Designing a minibinder against a protein-arginine-phosphatase

The binder covers a surface made of one helical stretch and several neighbouring loops on the target, a protein-arginine-phosphatase from Vallitalea. The patch mixes hydrophobic and aromatic side chains with polar and charged ones. The structures and outcomes described here are computed, not measured, and real binding may differ.

Target sequence: MKKIIFVCTGNTCRSPMAEALAYKSFIDNNIDIKVMSRGILVTFPSPASEYVVEVVEKDYPEIVKHTATIFTEDEVDDGTLVLTMTDRHKDYLHMKYPRIKKHVITLKEYLGDIGDITDPYGNSKDVYVKCAEDINLLISKLVFKIKDMEELS

Starting binder, 65 residues: QNDWTEQEYQVFLKFAEKAKRLRGVSKEDPEYREFEFELEFFSDYVGRSPEELKELLEEYLEELR

Predicted structure:
């Protein structure tokens, strides 16, 4: 695995947050996997939400340069894992891009969990902070899974 | 009255363009199915039902005629 793409709807809240948290955690754990994020409904290169920037900027300064970017299957090669925030994101990508279906799974499902990551969009900063805490726990599980795979190869 | 952001409004305009192109297209056509699936995401984004959004789209397109 050489690249992870986190996917949400607008690429301004959940997926750039996941990108930032994974970037920091992967560096801290010596994981050499590229992380990025994309959106399903992107019509304008909007910056990340101000609350996302506030939460992650210290550990991921590149967040200030983030612009919302639409997901395309052209970015998916054999070394790419696409981790969606919800089952509906996964189902949409499976329907639209059947060729990459084996590359696309929800973040929770990949880790043996059930459910979706709730969208903080339009809510207070506390909701964004809670979202970041939830994603960070999942990223910790992701790191353990990656480390186990590296030990078996 | 809704307080849609500029981004939300631009997304709505893109859906209106798609709805116009899809007039007369079979509901079983892949492009129509994509449109409906995408509309569910927008529905969550703006807090309006897909049915309400379809009504708004039809009203918008009718006003342009």
């Amino acid at each position: 695995m050489k690249k992870i793409i986190f996917v949400c709807t607008g690429n301004t809240c959940r997926s750039p947050m996941a990108e930032a948290l994974a970037y920091k955690s992967f560096i801290d754990n010596n994981i050499d996997i590229k992380v990025m994020s994309r959106g399903i409904l992107v019509t304008f290169p909007s910056p990340a939400s101000e609350y996302v920037v506030e939460v992650v900027e210290k550990d991921y300064p590149e967040i200030v340069k983030h612009t919302a970017t639409i997901f395309t299957e052209d970015e998916v090669d054999d070394g790419t894992l696409v981790l969606t925030m919800t089952d509906r994101h996964k189902d949409y990508l499976h329907m639209k891009y059947p060729r990459i279906k084996k590359h696309v799974i929800t973040l929770k499902e990949y880790l043996g969990d059930i459910g979706d990551i709730t969208d903080p969009y339009g809510n207070s900063k506390d909701v964004y902070v809670k979202c970041a805490e939830d994603i960070n726990l999942l990223i910790s599980k992701l790191v353990f899974k990656i480390k186990d795979m590296e030990e078996l190869s | 009255q809704n307080d849609w952001t500029e981004q939300e409004y631009q997304v709505f305009l893109k859906f209106a363009e798609k709805a116009k192109r899809l007039r007369g297209v079979s509901k079983e056509d892949p492009e129509y199915r994509e449109f409906e699936f995408e509309l569910e995401f927008f529905s969550d984004y703006v807090g309006r039902s897909p049915e309400e959004l379809k009504e708004l789209l039809e009203e918008y397109l009718e006003e342009l005629r």

On the target, the helical stretch presents Arg88, His89, Asp91, Tyr92, Met95 and Lys96. The loops contribute Thr9, Gly10, Thr12, the run from Ile40 to Phe44, Ser46 and Tyr121. The binder's first helix lies against the loops, while its second reaches both the loops and the helical stretch. Every mutation is in the binder, and each design is made from and compared with the reference, meaning the best design so far. The starting binder is the first reference.

Design 1. What happens when Glu34 goes to Arg and Glu38 to Met, both in the second helix? Result: the pair is predicted to be severely damaging, and the reference stays. In the reference, Glu34 rests against the target's Met95 and Lys96, while Glu38 touches the target's Leu41 and hydrogen-bonds to its Tyr92. The mutant cannot be placed reliably, so its contacts are unknown. A positive charge near Lys96 and the removal of a hydrogen-bonding carboxylate are both plausible causes.

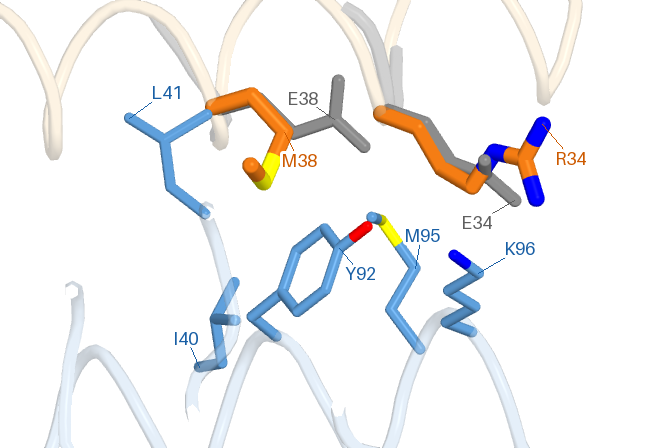
Glu34 to Arg and Glu38 to Met near the target's Leu41, Tyr92, Met95 and Lys96, with old side chains in gray, new ones in orange and target residues in blue. Each close-up shows one of several predicted models, with close polar atoms joined by dashes; the text goes by what most predictions agree on, which may be fewer bonds.

Design 2. How does the binder fare with Glu34 to Ile and Phe41 to Met? Result: the prediction is that this is damaging, so neither is kept. The binder's Phe41 sits at the centre of the interface, among the target's Ile40, Leu41, Arg88, His89 and Tyr92. The mutant's position is again uncertain. Flexible methionine may fill that site less well, or the loss of Glu34 may be responsible.

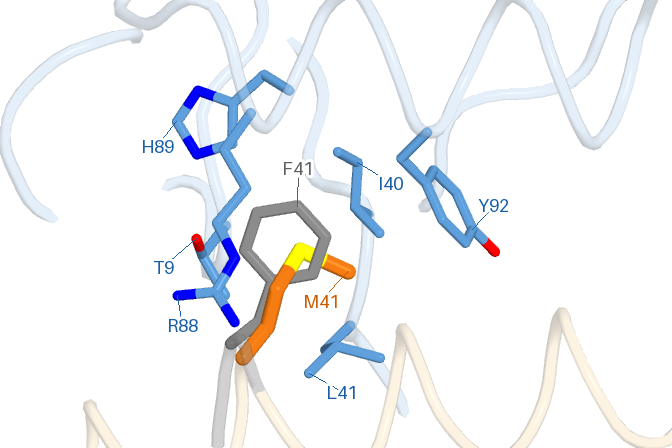
Phe41 to Met, with the target's Ile40, Leu41, Arg88, His89 and Tyr92.

Design 3. What about Glu34 to Lys together with Phe42 to Trp? Result: these mutations are predicted to be damaging and are dropped. Phe42, in the second helix, only grazes the target's Leu41, and no trustworthy arrangement emerges for the mutant. Lys34 might repel the target's Lys96, although the bulkier tryptophan could also be at fault.

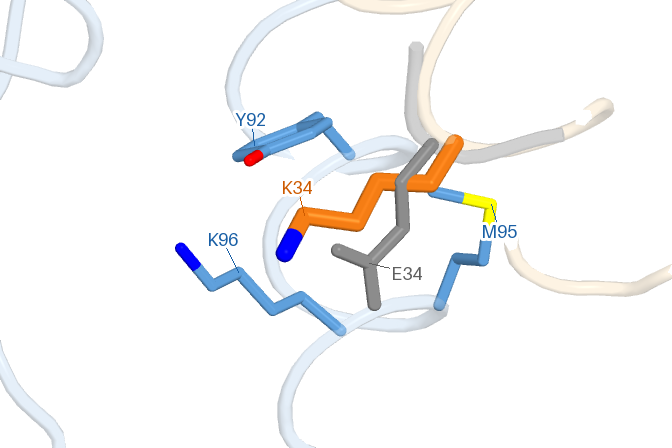
Glu34 to Lys, with the target's Tyr92, Met95 and Lys96.

Design 4. What does Tyr45 to Trp do on its own, in the second helix? Result: it is predicted to be advantageous, and this design becomes the reference. Tyrosine leans on the target's Tyr121, whereas tryptophan keeps that contact and also reaches the target's Thr9, Gly10 and Leu41. The binder's Glu34 also settles against the target's Tyr92. The broader ring probably helps by covering loop surface that tyrosine leaves open.

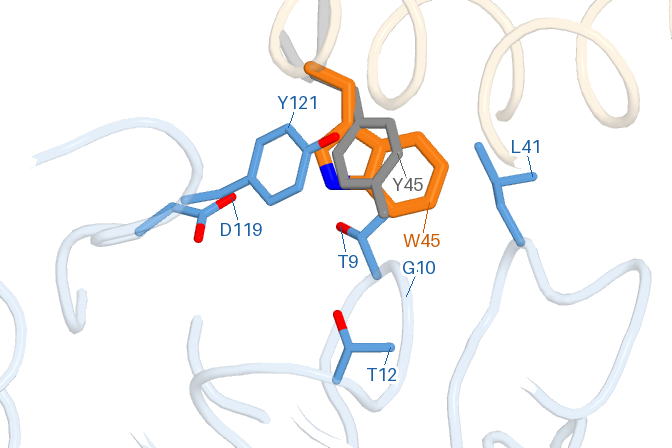
Tyr45 to Trp, with the target's Thr9, Gly10, Leu41 and Tyr121.

Design 5. What follows from Glu40 to Tyr and Trp45 to Ile? Result: the combination is predicted to be damaging, and Trp45 stays. Tyr40 replaces a salt bridge to the target's Arg88 with a hydrogen bond and packing. Ile45 only brushes the loops that tryptophan covers. The first helix gains a contact through Val11 but loses those of Lys14 and Phe15, along with Glu8's hydrogen bond to the target's Tyr121. Losing the large ring is a likely cause, though it is not tested alone.

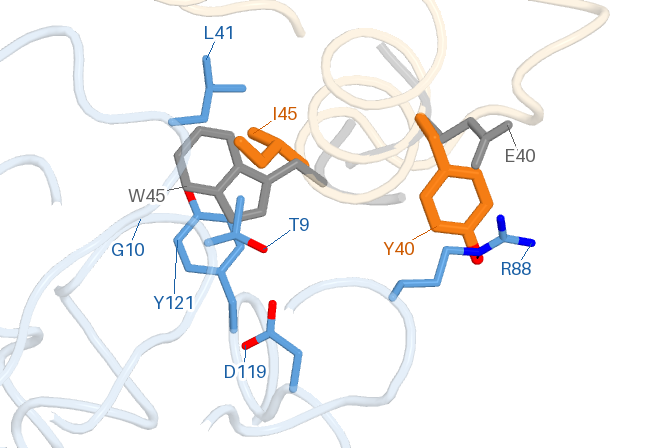
Trp45 to Ile and Glu40 to Tyr, with the target's Thr9, Gly10, Leu41, Arg88 and Tyr121.

Design 6. How do Gln10 to Ser, in the first helix, and Phe41 to Leu work together? Result: they are predicted to be advantageous, and both enter the reference. Ser10 keeps glutamine's contact with the target's Phe44 and adds a hydrogen bond to its Thr43. The binder's Leu41 retains the target's Ile40, Arg88 and Tyr92 but gives up its Thr9, Leu41 and His89. The binder's Trp45 also leaves the target's Leu41. The new hydrogen bond or an easier fit for leucine may outweigh these losses.

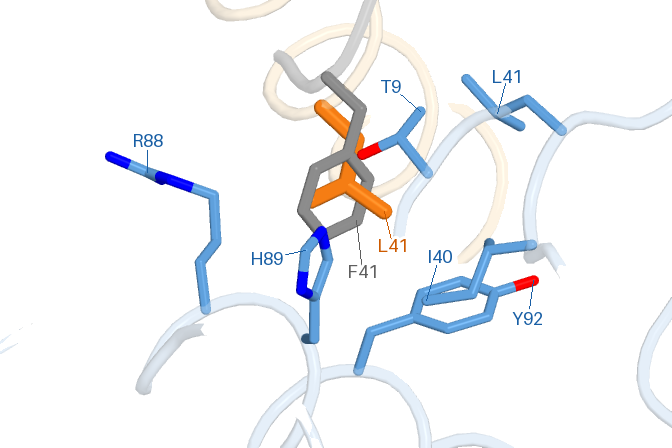
Phe41 to Leu, with the target's Thr9, Ile40, Leu41, Arg88, His89 and Tyr92.

Design 7. What is the effect of Gln7 to Arg, in the first helix, with Glu58 to Lys, in the third? Result: both are predicted to be tolerated, leaving the reference unchanged. Arg7 still touches the target's Phe44 and adds a hydrogen bond to its Thr12, while the binder's Glu34 gains one to the target's Tyr92. Position 58 has no lasting contact in either form. Extra hydrogen bonds need not improve a design, perhaps because they only replace bonds to water.

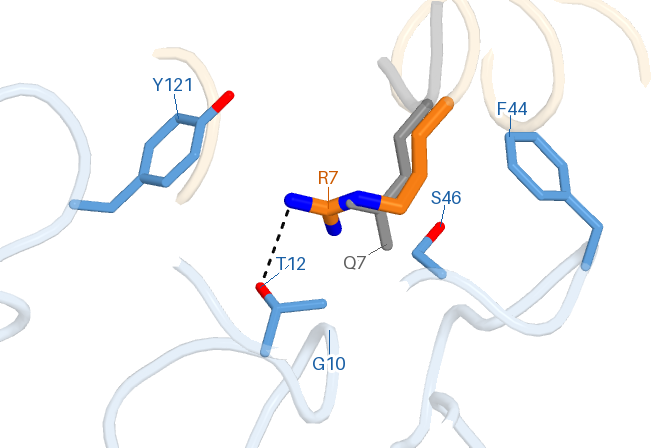
Gln7 to Arg, with the target's Thr12, Phe44 and Ser46.

Design 8. What comes of Phe15 to Tyr in the first helix and Phe37 to Trp in the second? Result: the predicted effect is very damaging, and the design is set aside. Tyr15 touches the target's Leu41 just as phenylalanine does. Trp37 stays on the target's Asp91, Tyr92 and Met95 but loses Arg88. These small differences hardly explain so large a drop, though either larger side chain might crowd its surroundings.

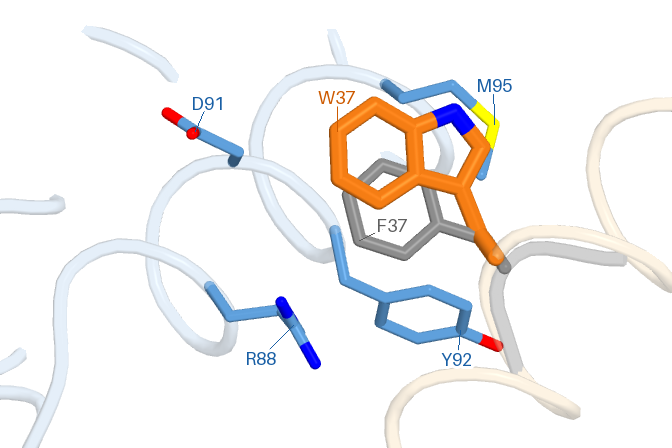
Phe37 to Trp, with the target's Arg88, Asp91, Tyr92 and Met95.

Design 9. And if Glu34 goes to Ser while Phe37 goes to Val? Result: this pair is predicted to be damaging, so the reference holds. Glu34 lies on the target's Tyr92 and Met95 and forms a salt bridge with its Lys96, whereas serine scarcely reaches the surface. Val37 keeps the target's Tyr92 and Met95 but loses Arg88 and Asp91. The binder's Glu38 takes over the salt bridge, which apparently cannot make up for the shorter side chains.

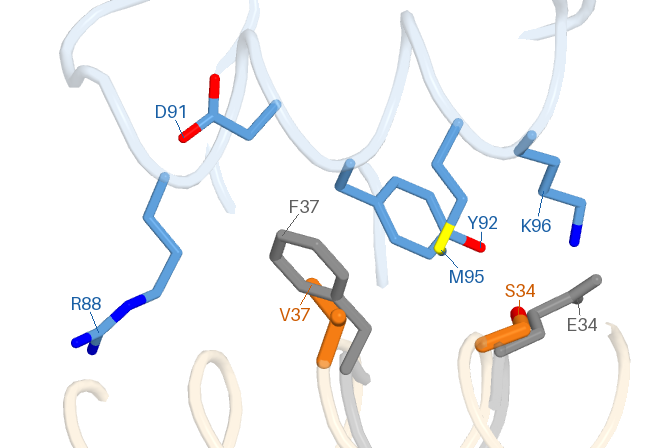
Phe37 to Val and Glu34 to Ser, with the target's Arg88, Asp91, Tyr92, Met95 and Lys96.

Design 10. How does the binder respond to Lys14 to Tyr and Leu41 to Tyr? Result: the two are predicted to be highly damaging and are discarded. In the reference, Lys14 of the first helix touches the target's Thr43, and the binder's Leu41 nestles among the target's Ile40, Arg88 and Tyr92. The mutant has no dependable placement. Since phenylalanine fits at position 41, tyrosine's hydroxyl may be hard to bury there, but Tyr14 could equally contribute.

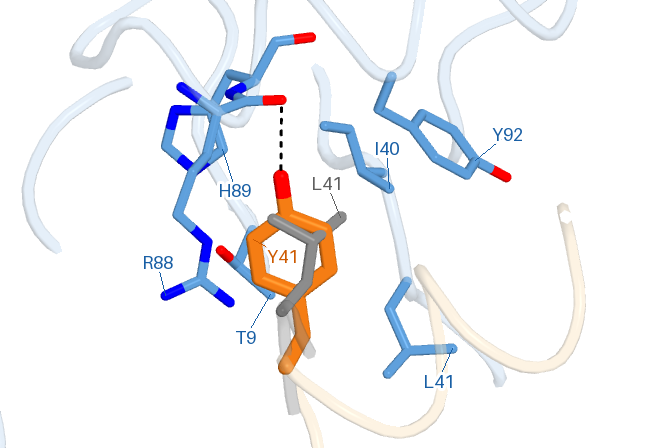
Leu41 to Tyr in the binder, with the target's Ile40, Arg88, His89 and Tyr92.

Design 11. What changes with Thr5 to Leu, in a loop before the first helix, and Glu40 to Asp? Result: the pair is predicted to be tolerated, with no gain to carry forward. Position 5 only skims the target's Tyr121 either way. The shorter Asp40 loses the salt bridge to the target's Arg88, and the binder's Ser10 slips off the target's Phe44. That salt bridge seems dispensable, possibly because the binder's Asp44 offers Arg88 another partner.

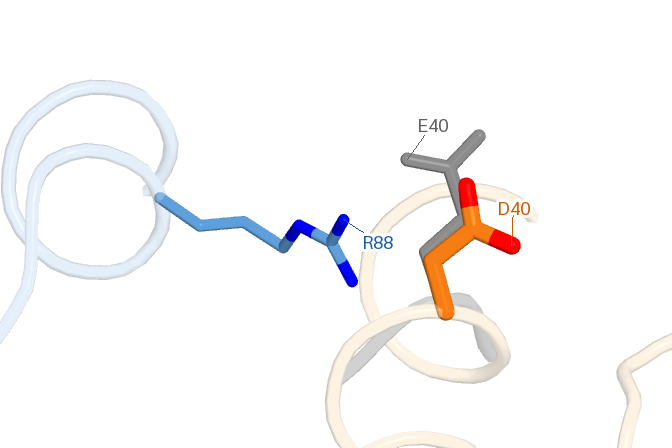
Glu40 to Asp, with the target's Arg88.

Design 12. What do Glu8 to Lys in the first helix and Asp44 to Phe in the second bring? Result: they are predicted to be neutral, and the reference stays. Lys8 touches the target's Tyr121 without glutamate's hydrogen bond, and the binder's new Phe44 lies against the target's Arg88 in place of a salt bridge. The binder's Phe37 loses Arg88 and its Trp45 loses Tyr121. New contacts from its Thr5 and Gln7, including a hydrogen bond to the backbone of the target's Thr43, may compensate.

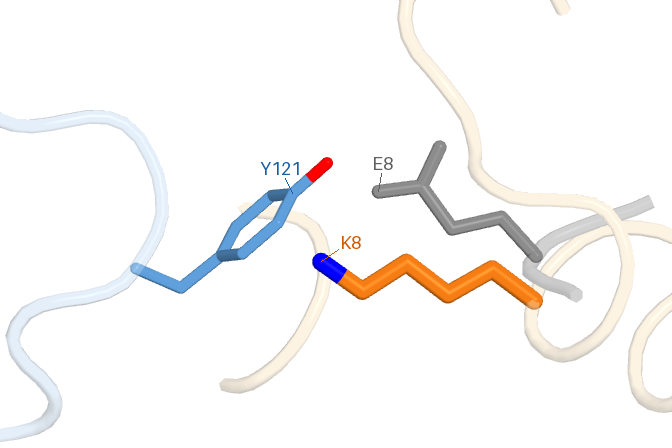
Glu8 to Lys, with the target's Tyr121.

Design 13. Where do Gln7 to Met and Asp44 to Ser lead? Result: this design is predicted to be tolerated and does not displace the reference. Position 7 shifts from the target's Phe44 to its Tyr121, so methionine finds another aromatic neighbour. Ser44 gives up the salt bridge to the target's Arg88 and makes no stable contact. With the binder's Glu40 still present, one acid near Arg88 may be enough.

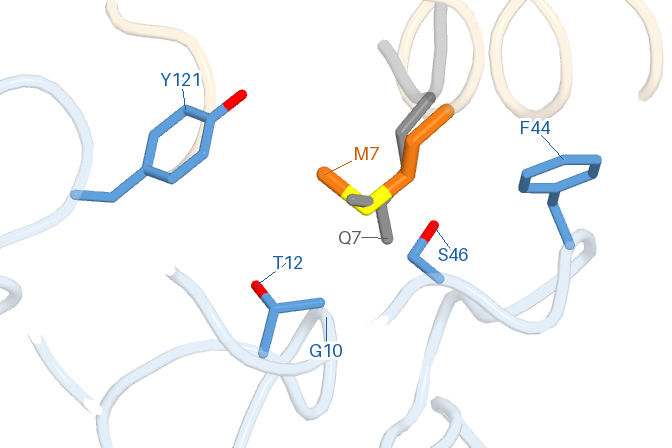
Gln7 to Met, with the target's Thr12, Phe44 and Tyr121.

Design 14. What happens with Phe37 to Ala and Glu38 to Asp? Result: a strongly damaging effect is predicted, and neither mutation is retained. Asp38 preserves glutamate's contacts with the target's Leu41 and Tyr92, including the hydrogen bond. Ala37 still meets the target's Tyr92 and Met95 but no longer reaches Arg88 or Asp91. Lost hydrophobic bulk at position 37 is the more visible explanation, although the shorter acid may share the cost.

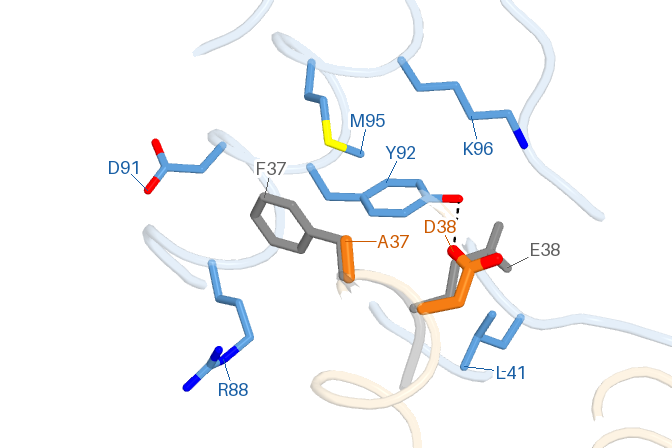
Phe37 to Ala and Glu38 to Asp, with the target's Leu41, Arg88, Asp91, Tyr92 and Met95.

Design 15. How about Phe37 to Met with Asp44 to Glu? Result: together they are predicted to be advantageous, giving a new reference. Met37 covers the target's Asp91, Tyr92 and Met95, though not Arg88. Glu44 maintains the salt bridge to Arg88, and the binder's Leu41 regains the target's His89. Trp37 has the same partners in design 8, so fit may matter more than which residues are touched. Methionine's flexibility and glutamate's longer reach could each help.

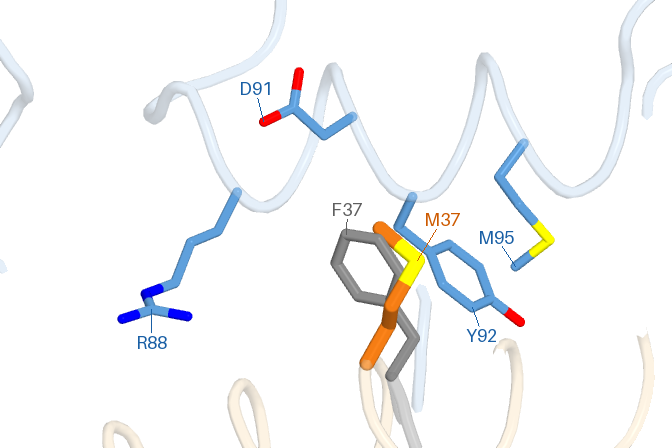
Phe37 to Met, with the target's Arg88, Asp91, Tyr92 and Met95.

Design 16. What does Phe42 to Leu do by itself? Result: it is predicted to be damaging, so Phe42 remains. In this reference the ring rests on the target's Leu41, which the smaller side chain hardly reaches. That loss may matter, or phenylalanine may support the binder's own fold in a way leucine cannot.

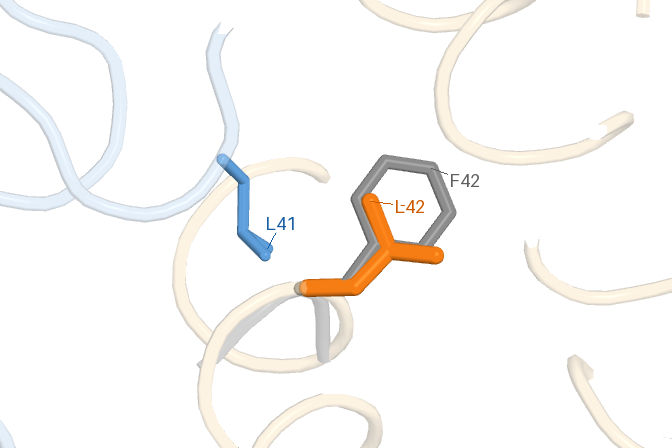
Phe42 to Leu, with the target's Leu41.

Design 17. What does Phe15 to Leu do by itself? Result: this mutation is predicted to be advantageous and joins the reference. Phe15 touches the target's Leu41, but Leu15 has no persistent contact with the target, and the binder's Phe42 loses its contact with Leu41 too. The contacts do not explain the gain. The smaller side chain may let the binder's helices sit together more comfortably.

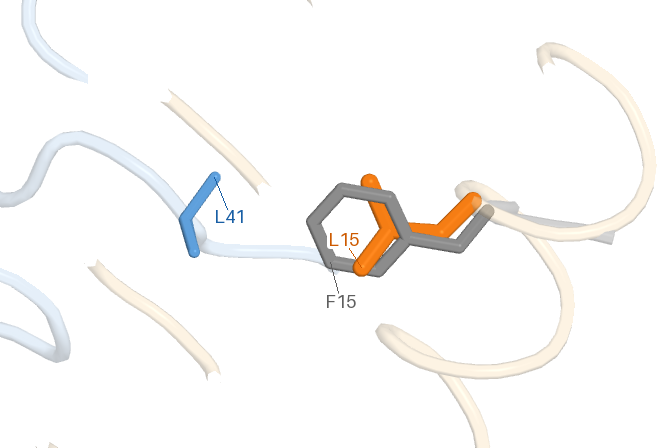
Phe15 to Leu, with the target's Leu41.

Design 18. What is the effect of changing the binder's Leu41 to Val? Result: it is predicted to be severely damaging, and leucine stays. Valine keeps the target's Arg88 but trades its Ile40, His89 and Tyr92 for its Thr9 and Leu41. The binder's Glu34 loses the target's Tyr92 and its Trp45 loses Tyr121, despite new contacts from the binder's Thr5, Glu40 and Phe42. Valine, shorter and less suited to a helix, probably underfills the central site and shifts the interface.

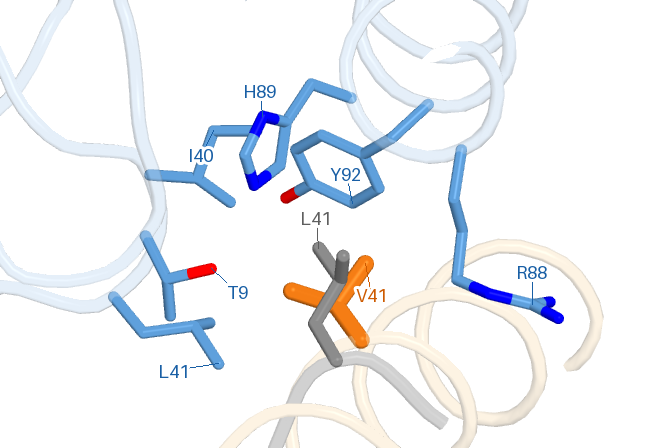
Leu41 to Val in the binder, with the target's Thr9, Ile40, Leu41, Arg88, His89 and Tyr92.

Design 19. What results from Thr5 to Asn and Glu40 to Ala? Result: the prediction is that both are tolerated, and the reference stands. Asn5 hydrogen-bonds to the target's Tyr121, which threonine only skims. Ala40 touches the target's Arg88 but cannot form a salt bridge. The changes may offset each other, or the binder's Glu44 may supply all the charge that Arg88 needs.

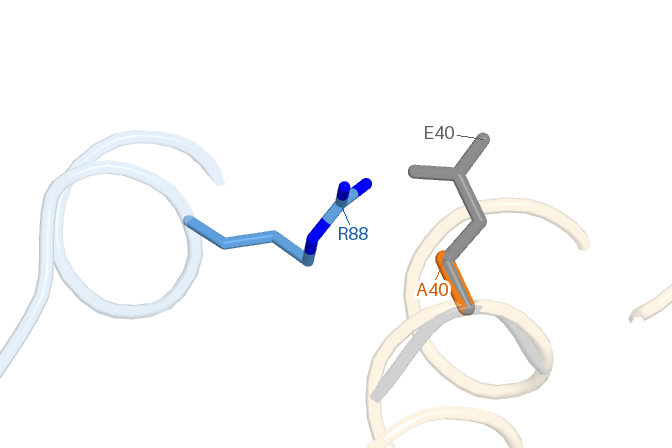
Glu40 to Ala, with the target's Arg88.

The best overall is design 17, which carries Gln10 to Ser, Phe15 to Leu, Phe37 to Met, Phe41 to Leu, Asp44 to Glu and Tyr45 to Trp. It is predicted to be far better than the starting binder, and its interface is modelled with confidence.

Final sequence: QNDWTEQEYSVFLKLAEKAKRLRGVSKEDPEYREFEMELELFSEWVGRSPEELKELLEEYLEELR

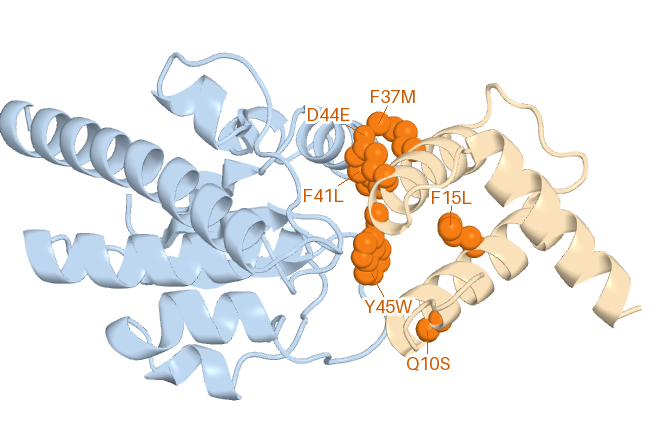
The whole final complex, with the target in pale blue, the binder in pale orange and the side chains that differ from the start as orange spheres.

The predictions favor a binder whose second helix carries the interface with well-fitted hydrophobic side chains. They favor leucine at position 41, among the target's Ile40, Arg88, His89 and Tyr92, and tryptophan at 45, over its Thr9, Gly10 and Tyr121. At 37, methionine or phenylalanine suits the surface formed by the target's Asp91, Tyr92 and Met95. Phenylalanine is preferred at 42 and leucine at 15, perhaps for the binder's own packing.

Around this core, the predictions favor glutamate at 34, facing the target's Lys96, and at 38, hydrogen-bonded to its Tyr92, though neither is changed alone. An acid at 40 or 44 complements the target's Arg88, and either can be given up while the other remains. In the first helix, serine at 10 offers a hydrogen bond to the target's Thr43, while positions 5, 7 and 8 accept varied chemistry.

The clearest things to avoid are valine at 41 and leucine at 42. On the evidence of paired mutations, the predictions also disfavor tyrosine at 41, very small or very bulky side chains at 37, isoleucine at 45, and replacing Glu34, whether with a positive or an uncharged residue.